# A minibinder against a VOC family protein, one substitution at a time

The surface that the binder covered on its target, a VOC family protein from Actinomycetes, consisted mostly of β-strands, bordered by loops and a helix near the N-terminus. It mixed aromatic and aliphatic side chains with histidines and acidic residues.

Target sequence: MDVPEHYQHAVIPHIMVDDAAAAIDFYTRAFGASELFRLDGGHGRIVHAEISIEGSTLMLGDPEPPFAPPGATTPVALHVYVPDVDALTERAVAAGAELLAPPADMAYGARQSMLRDPFAHIWIFLTPLDA

Starting sequence of the 94-residue minibinder: MQKVSKRNARKLLRRIRKALRRLEREAKKGRSEEDLKRIARREMRKIERLADELNIELSIYPPDGVSIEIMIRALKYLKILIKKAEKTGVFGPP

Modelled complex:
């Protein structure tokens, strides 16, 4: 079995989102994602989809057992370096994300924000200082 | 989550394998990326038509403008899901 080159040397997140079609639209508008493909299983359900965010693949689909979307808390945050965290954060909040922490300069040399998306996943966006 | 008979999963799997083999052969012939993308979409439609004949709801969607590599990735991932369905009787996420 050939492993596609873009899956090599990476841990690839596979998240569950309840309404995955709406999530792809949100991630495209808010996070600048590009849809790579989707496999639609009818009744508005996405069996598997892939998007690209800042050149990295994110896998997603509608939840099915044993998988579930996040609850009130989540053990995982998705960490993404972006060219302009301030612009991204403003755009994402306007698109419906919940602002958990506004952009601020962090001691380790990055400007950082934290958002909860409309599907309850937590994202940490960063822009390196002095870039 | 769709129930799929082992027999019907095997039919789909053969069609997907045929599509991937055709794309490999055409790439070796030096077809342009645009030609390969056209062939891939045609093969995807054949897979969807067979799925429909088997009462399996399936749509394969890469947006316009994605590379042939992405279209092949979609077919390879679908192959994995149908192989799982052959063993488990269910077409759905892994």
């Amino acid at each position: 079995m050939d492993v596609p080159e873009h899956y090599q040397h990476a841990v690839i997140p596979h998240i569950m989102v309840d309404d995955a079609a709406a999530a792809i639209d949100f991630y495209t508008r808010a996070f600048g994602a590009s849809e790579l493909f989707r496999l639609d299983g009818g009744h508005g359900r996405i069996v598997h989809a892939e998007i690209s965010i800042e050149g990295s693949t994110l896998m997603l689909g509608d939840p099915e057992p044993p998988f579930a979307p996040p609850g009130a808390t989540t053990p995982v945050a998705l960490h993404v370096y972006v060219p302009d965290v301030d612009a991204l954060t403003e755009r994402a909040v306007a698109a419906g994300a919940e602002l958990l922490a506004p952009p601020a300069d962090m001691a380790y040399g990055a400007r950082q924000s934290m958002l909860r998306d409309p599907f309850a996943h937590i994202w940490i966006f960063l822009t390196p200082l002095d870039a | 989550m769709q129930k799929v008979s082992k027999r019907n999963a095997r039919k789909l799997l053969r069609r997907i394998r045929k599509a991937l083999r055709r794309l490999e052969r055409e790439a070796k012939k030096g077809r342009s990326e645009e030609d390969l993308k056209r062939i891939a979409r045609r093969e995807m439609r054949k897979i969807e038509r067979l799925a429909d004949e088997l009462n399996i709801e399936l749509s394969i969607y890469p947006p316009d403008g994605v590379s042939i590599e992405i279209m092949i990735r979609a077919l390879k991932y679908l192959k994995i899901l149908i192989k799982k369905a052959e063993k488990t009787g269910v077409f759905g996420p892994p």

In the starting model, binder residues S59 to Y61 formed a strand that paired with the target's backbone at R38 and D40. The binder's third helix lay across the target's L36, F37 and L39, and its C-terminal loop reached the target's H14, V47 and E64.

All structures and effects described here came from computation, and none from experiment. Each trial made one substitution in the parent sequence, meaning the best binder up to that point.

## The third helix and the loops

Trial 1 made A74R in the third helix, where the alanine rested against the target's F37. Computed binding went down sharply. The variant could not be placed reliably on the target, perhaps because a long, charged arginine did not fit a nonpolar site that had held a methyl group.

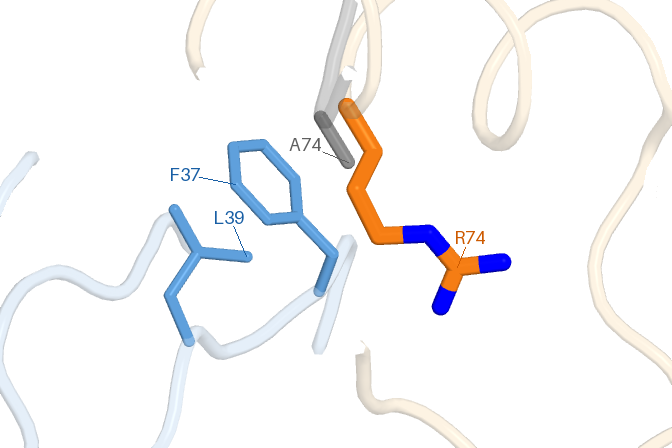
A74R is shown near the target's F37 and L39, with the old side chain in gray, the new one in orange and target residues in blue. Only one of the repeated predictions is pictured each time, with dashes for its possible hydrogen bonds; the text counts only contacts that most of the models share.

In trial 2, E69V replaced a glutamate of the same helix that only grazed the target's H6. The result was a large fall in computed binding, with no dependable model of the complex. So faint a contact did not explain the loss, although valine's low helix propensity may have contributed.

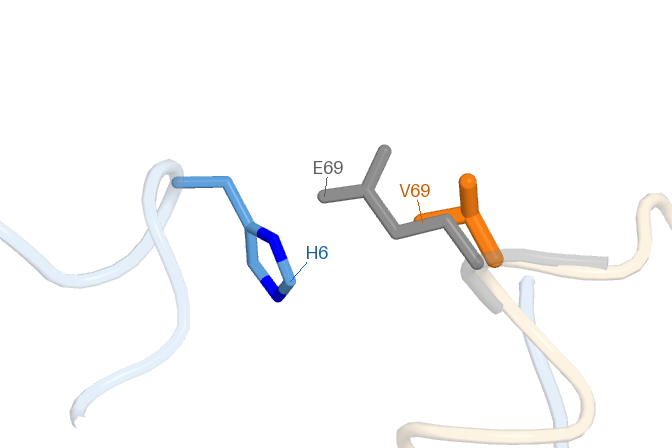
E69V is shown near the target's H6, with the variant laid onto the earlier design's pose.

Trial 3 made P94F at the binder's C-terminus, where proline lay against the target's H14. Computed binding went up, and the variant became the parent sequence. The phenylalanine kept that contact and also reached the target's M16, E64 and F67, while the binder's P93 settled against the target's V47. The larger ring probably covered a partly hydrophobic patch that proline had left exposed.

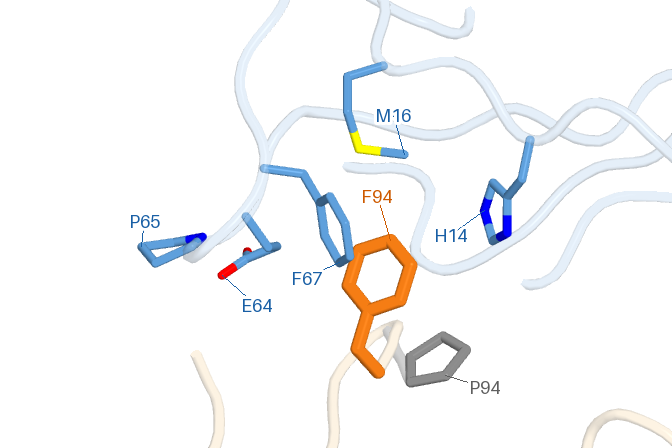
P94F is shown among the target's H14, M16, E64, P65 and F67.

Trial 4, E57L, changed a loop glutamate that touched the target's G42 and hydrogen-bonded to its H43. Computed binding dropped steeply, and the binder's position became uncertain. A leucine side chain cannot form hydrogen bonds, which suggested that the polar link had helped to seat the binder beside this target loop.

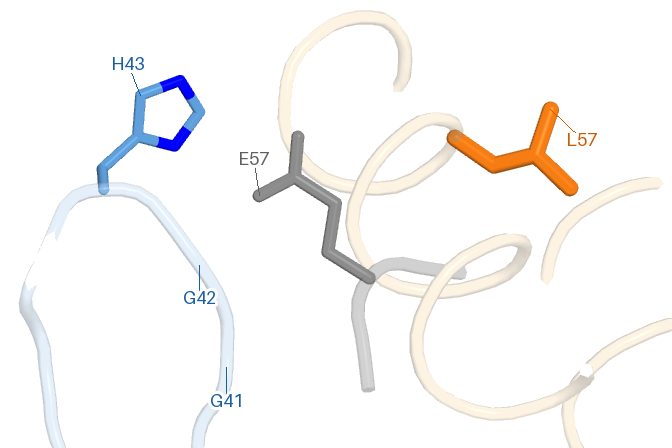
E57L is shown by the target's G41, G42 and H43, with the variant superimposed on the earlier design's pose.

Trial 5 made F94H, exchanging the terminal ring that contacted the target's H14, M16, E64 and F67. Computed binding went down, so phenylalanine stayed. Histidine still met the target's H14 and M16 but lost E64 and F67. A smaller, more polar ring apparently covered this patch less well.

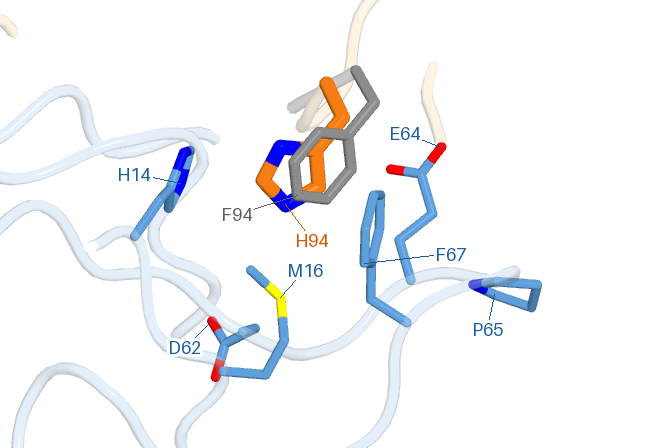
F94H is shown with the target's H14, M16, D62, E64, P65 and F67.

## The helix face over the target's strands

In trial 6, L81R replaced a third-helix leucine in marginal contact with the target's L39, V47 and H48. This lowered computed binding. The arginine found no lasting partner, although the binder's Y77 gained a hydrogen bond to the target's H48 and the binder's K79 a salt bridge to the target's D2. Placing a charge beside nonpolar side chains may have cost more than those gains returned.

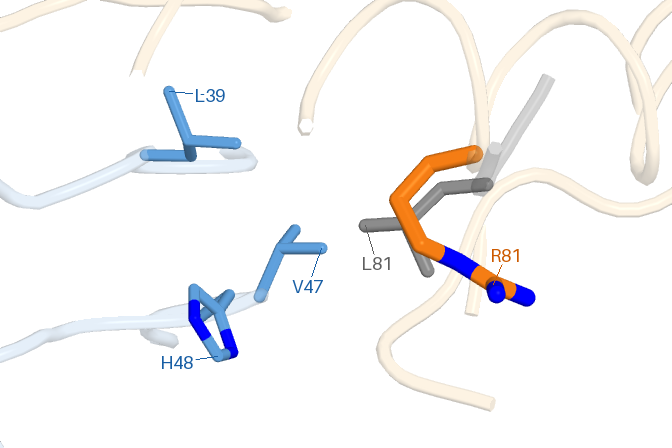
L81R is shown beside the target's L39, V47 and H48.

Trial 7 tested R73K. This helix arginine lay against the target's H6, Y7 and F37, hydrogen-bonded to its H6 and T57, and formed a salt bridge with its E50. Computed binding fell. Lysine preserved the packing and the salt bridge but lost the hydrogen bonds, suggesting that positive charge could not stand in for a flat group able to form hydrogen bonds in several directions.

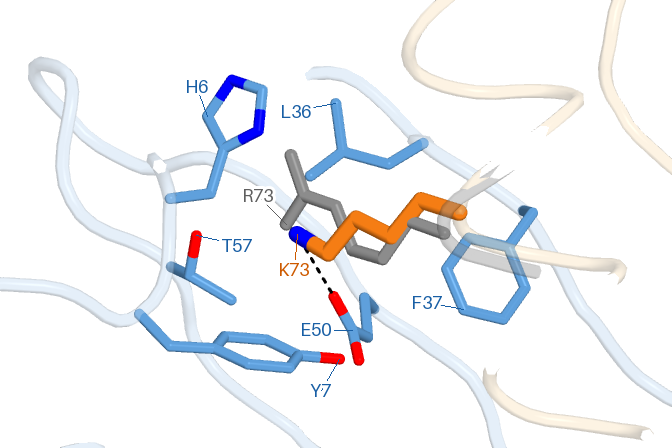
R73K is shown with the target's H6, Y7, L36, F37, E50 and T57.

Trial 8, A74N, returned to the helix alanine on the target's F37. Computed binding went down. Asparagine still touched that ring, and new contacts joined the binder's K76 and K79 to the target's P4 and D2, respectively. Taken with A74R, the result suggested that this site preferred a small nonpolar residue, though neither trial separated size from polarity.

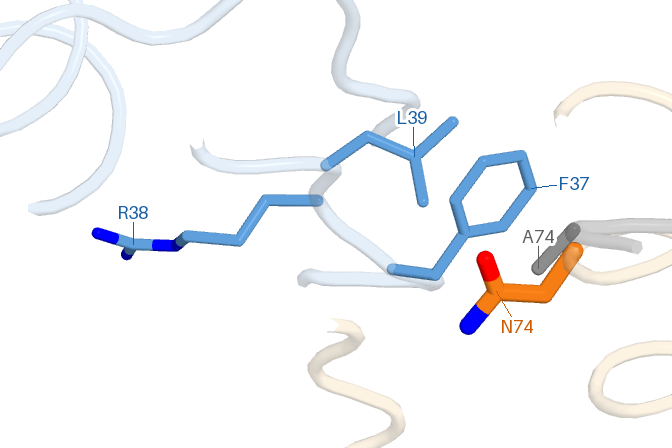
A74N is shown next to the target's F37, R38 and L39.

In trial 9, I70L altered the helix isoleucine that leaned on the target's L36. A large drop in computed binding followed. Leucine kept the contact, and the binder's Y61 and Y77 even gained contacts with the target's D40 and F37, so the contacts did not account for the loss. The two isomers branch at different carbons, and that difference in shape may have mattered. None of these helix substitutions was carried forward.

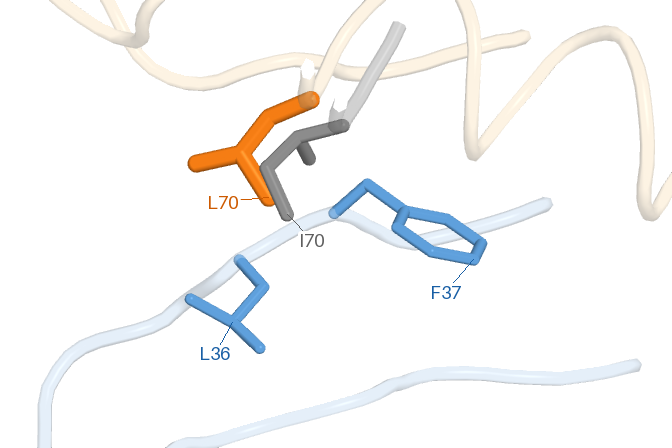
I70L is shown against the target's L36 and F37.

## Beside the paired strand and at the N-terminus

Trial 10 made P62A in the loop just after the binder's strand, where proline only brushed the target's L36 and F37. Computed binding rose, and A62 joined F94 in the parent sequence. Alanine touched the same residues just as lightly, leaving no new contact to explain the gain. Removing the proline ring may have let the backbone relax beside the paired strand.

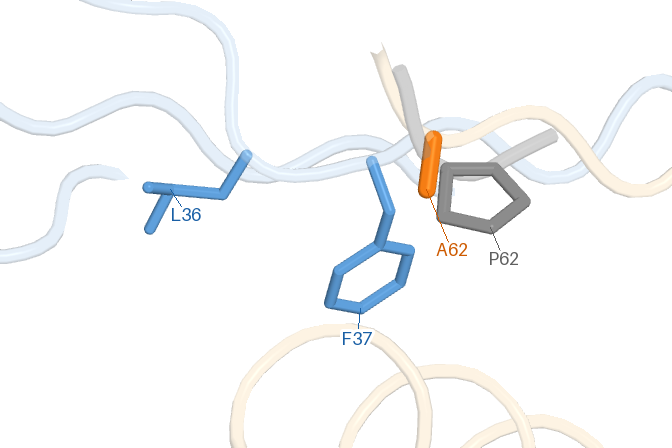
P62A is shown near the target's L36 and F37.

Trial 11, Q2Y, replaced a glutamine in the N-terminal loop that hydrogen-bonded to the backbone of the target's G41. Computed binding was essentially unchanged, and the parent sequence was retained. Tyrosine lost the bond and merely skimmed the target's G41, G42, H43 and R45, while the binder's R73 gained contact with the target's P4. The bond either contributed little or was compensated.

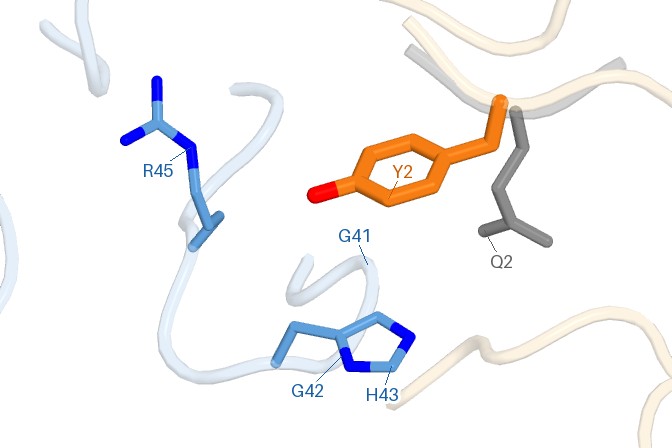
Q2Y is shown with the target's G41, G42, H43 and R45.

In trial 12, M1R changed the binder's first residue, which scarcely reached the target's E64. Computed binding held about level, so methionine stayed. The arginine lay against that glutamate and formed a salt bridge with it. Ion pairs at a chain end often yield little, because they compete with water and restrict a mobile side chain, and that may have applied here.

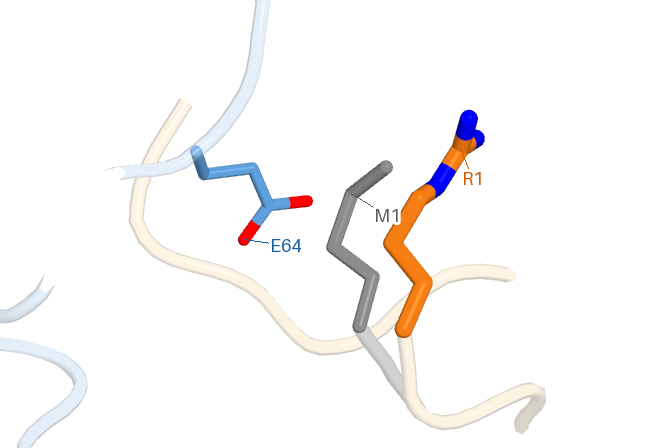
M1R is shown beside the target's E64.

Trial 13 made Q2S, again replacing the glutamine bonded to the backbone of the target's G41. There was little change in computed binding, and the substitution was not kept. Serine made only a glancing contact with that glycine. Since both a large and a small replacement were tolerated, the hydrogen bond appeared dispensable.

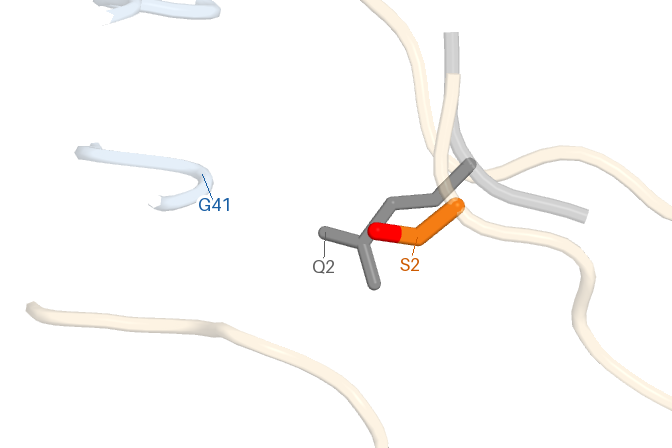
Q2S is shown near the target's G41.

## Around the target's N-terminal segment and histidines

Trial 14 introduced K76P in the third helix, where lysine rested on the target's P4. Computed binding went far down. Proline made no persistent target contact, and the interface shifted. The binder's V66, Y77 and F94 lost their respective contacts with the target's L36, Y7 and M16, while the binder's I70, L81 and P93 gained contacts with the target's F37, V47 and R45. Proline lacks the backbone amide hydrogen that a helix relies on, so distortion of the helix was a likely cause.

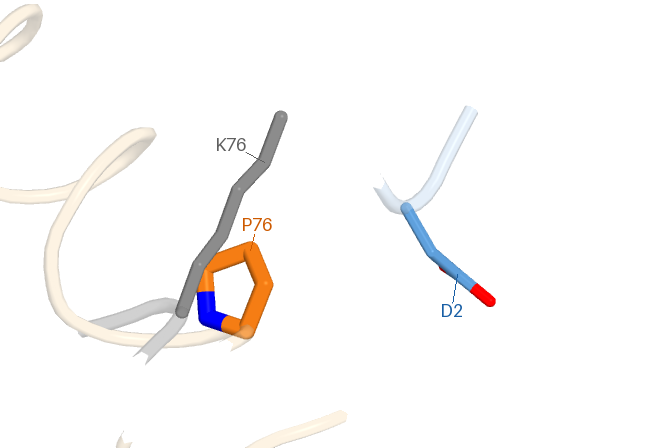
K76P is shown with the target's D2, with the old binder laid onto the new pose.

Trial 15 introduced P93N in the C-terminal loop, where proline sat against the target's V47 and E64. Computed binding went up, and N93 entered the parent sequence. The asparagine hydrogen-bonded to the target's H14 and H48 and to the backbone of its V47, while nestling against V47 and H48. The backbones of the binder's N93 and F94 also formed hydrogen bonds with the target's E64. The gain probably came from an amide side chain that could both donate and accept hydrogen bonds, together with a backbone freed from the proline ring.

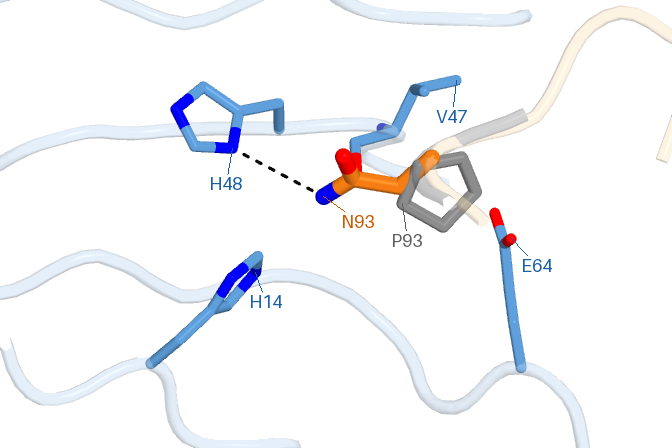
P93N is shown among the target's H14, V47, H48 and E64.

In trial 16, L58G removed a loop side chain just before the binder's strand, one in only slight contact with the target's D40. Computed binding stayed about the same, and leucine was retained. Glycine lightly touched the target's D40, G41 and G42, and the binder's E57 ceased to lean on the target's G42. Neither that packing nor the leucine side chain seemed to contribute much.

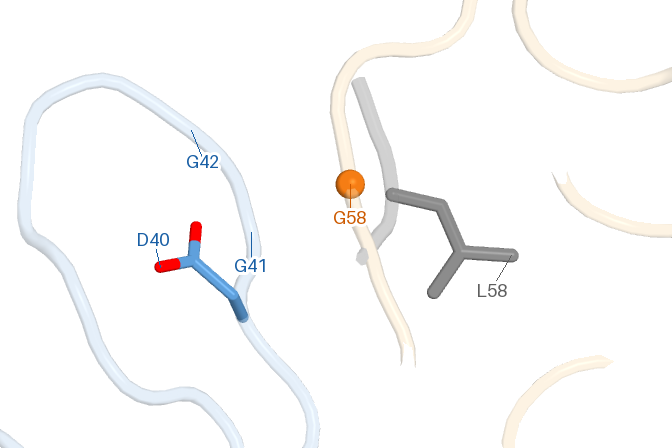
L58G is shown by the target's D40, G41 and G42.

Trial 17 tested R73H in the third helix. In the parent sequence at this stage, the arginine contacted the target's H6, Y7 and F37, with a hydrogen bond to its H6 and a salt bridge to its E50. Computed binding hardly moved, so arginine stayed. Histidine lay against the target's P4, H6, Y7 and F37 and hydrogen-bonded to its Y7 and E50, while the binder's N93 lost its bond to the target's H14. Alongside R73K, this suggested that a flat, hydrogen-bonding side chain mattered more here than a full positive charge.

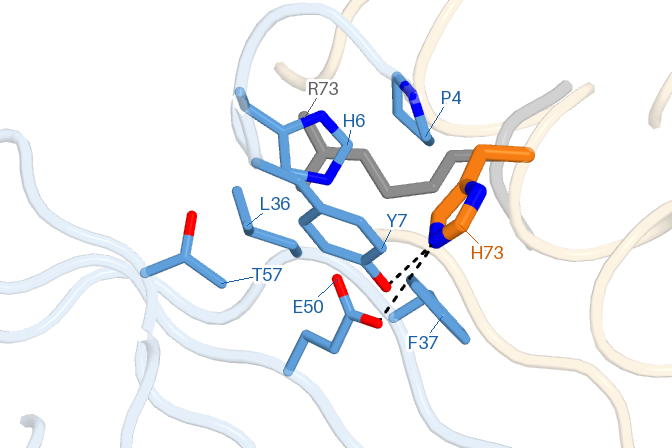
R73H is shown with the target's P4, H6, Y7, L36, F37, E50 and T57.

## The whole interface

The best design combined P62A, P93N and P94F. Its computed binding was far above that of the starting design, and its interface was predicted with confidence.

Final sequence: MQKVSKRNARKLLRRIRKALRRLEREAKKGRSEEDLKRIARREMRKIERLADELNIELSIYAPDGVSIEIMIRALKYLKILIKKAEKTGVFGNF

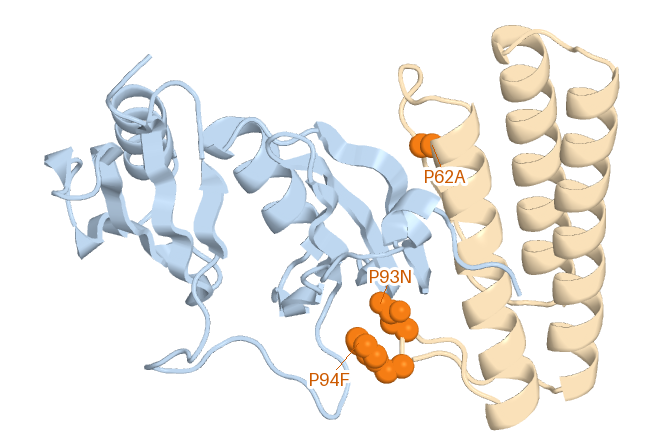
The final complex is shown with the target in pale blue, the binder in pale orange and the side chains that differ from the start as orange spheres.

The predictions favored a binder that kept its S59 to Y61 strand paired with the target and its third helix intact over the target's L36, F37 and L39. On that helix they preferred isoleucine at 70, a small nonpolar residue at 74, leucine over arginine at 81, and a flat hydrogen-bonding group at 73 facing the target's E50. In the binder's loops they favored glutamate at 57 beside the target's H43, alanine over proline at 62, asparagine at 93 for the target's H14 and H48, and a large hydrophobic ring at 94 for its M16 and F67.

Binder positions 1, 2 and 58 tolerated the substitutions tried. The changes to avoid, by these predictions, were proline within the helix at 76, larger polar residues at 74, arginine at 81, histidine at 94, nonpolar replacements for the glutamates at 57 and 69, and even the conservative-looking I70L and R73K.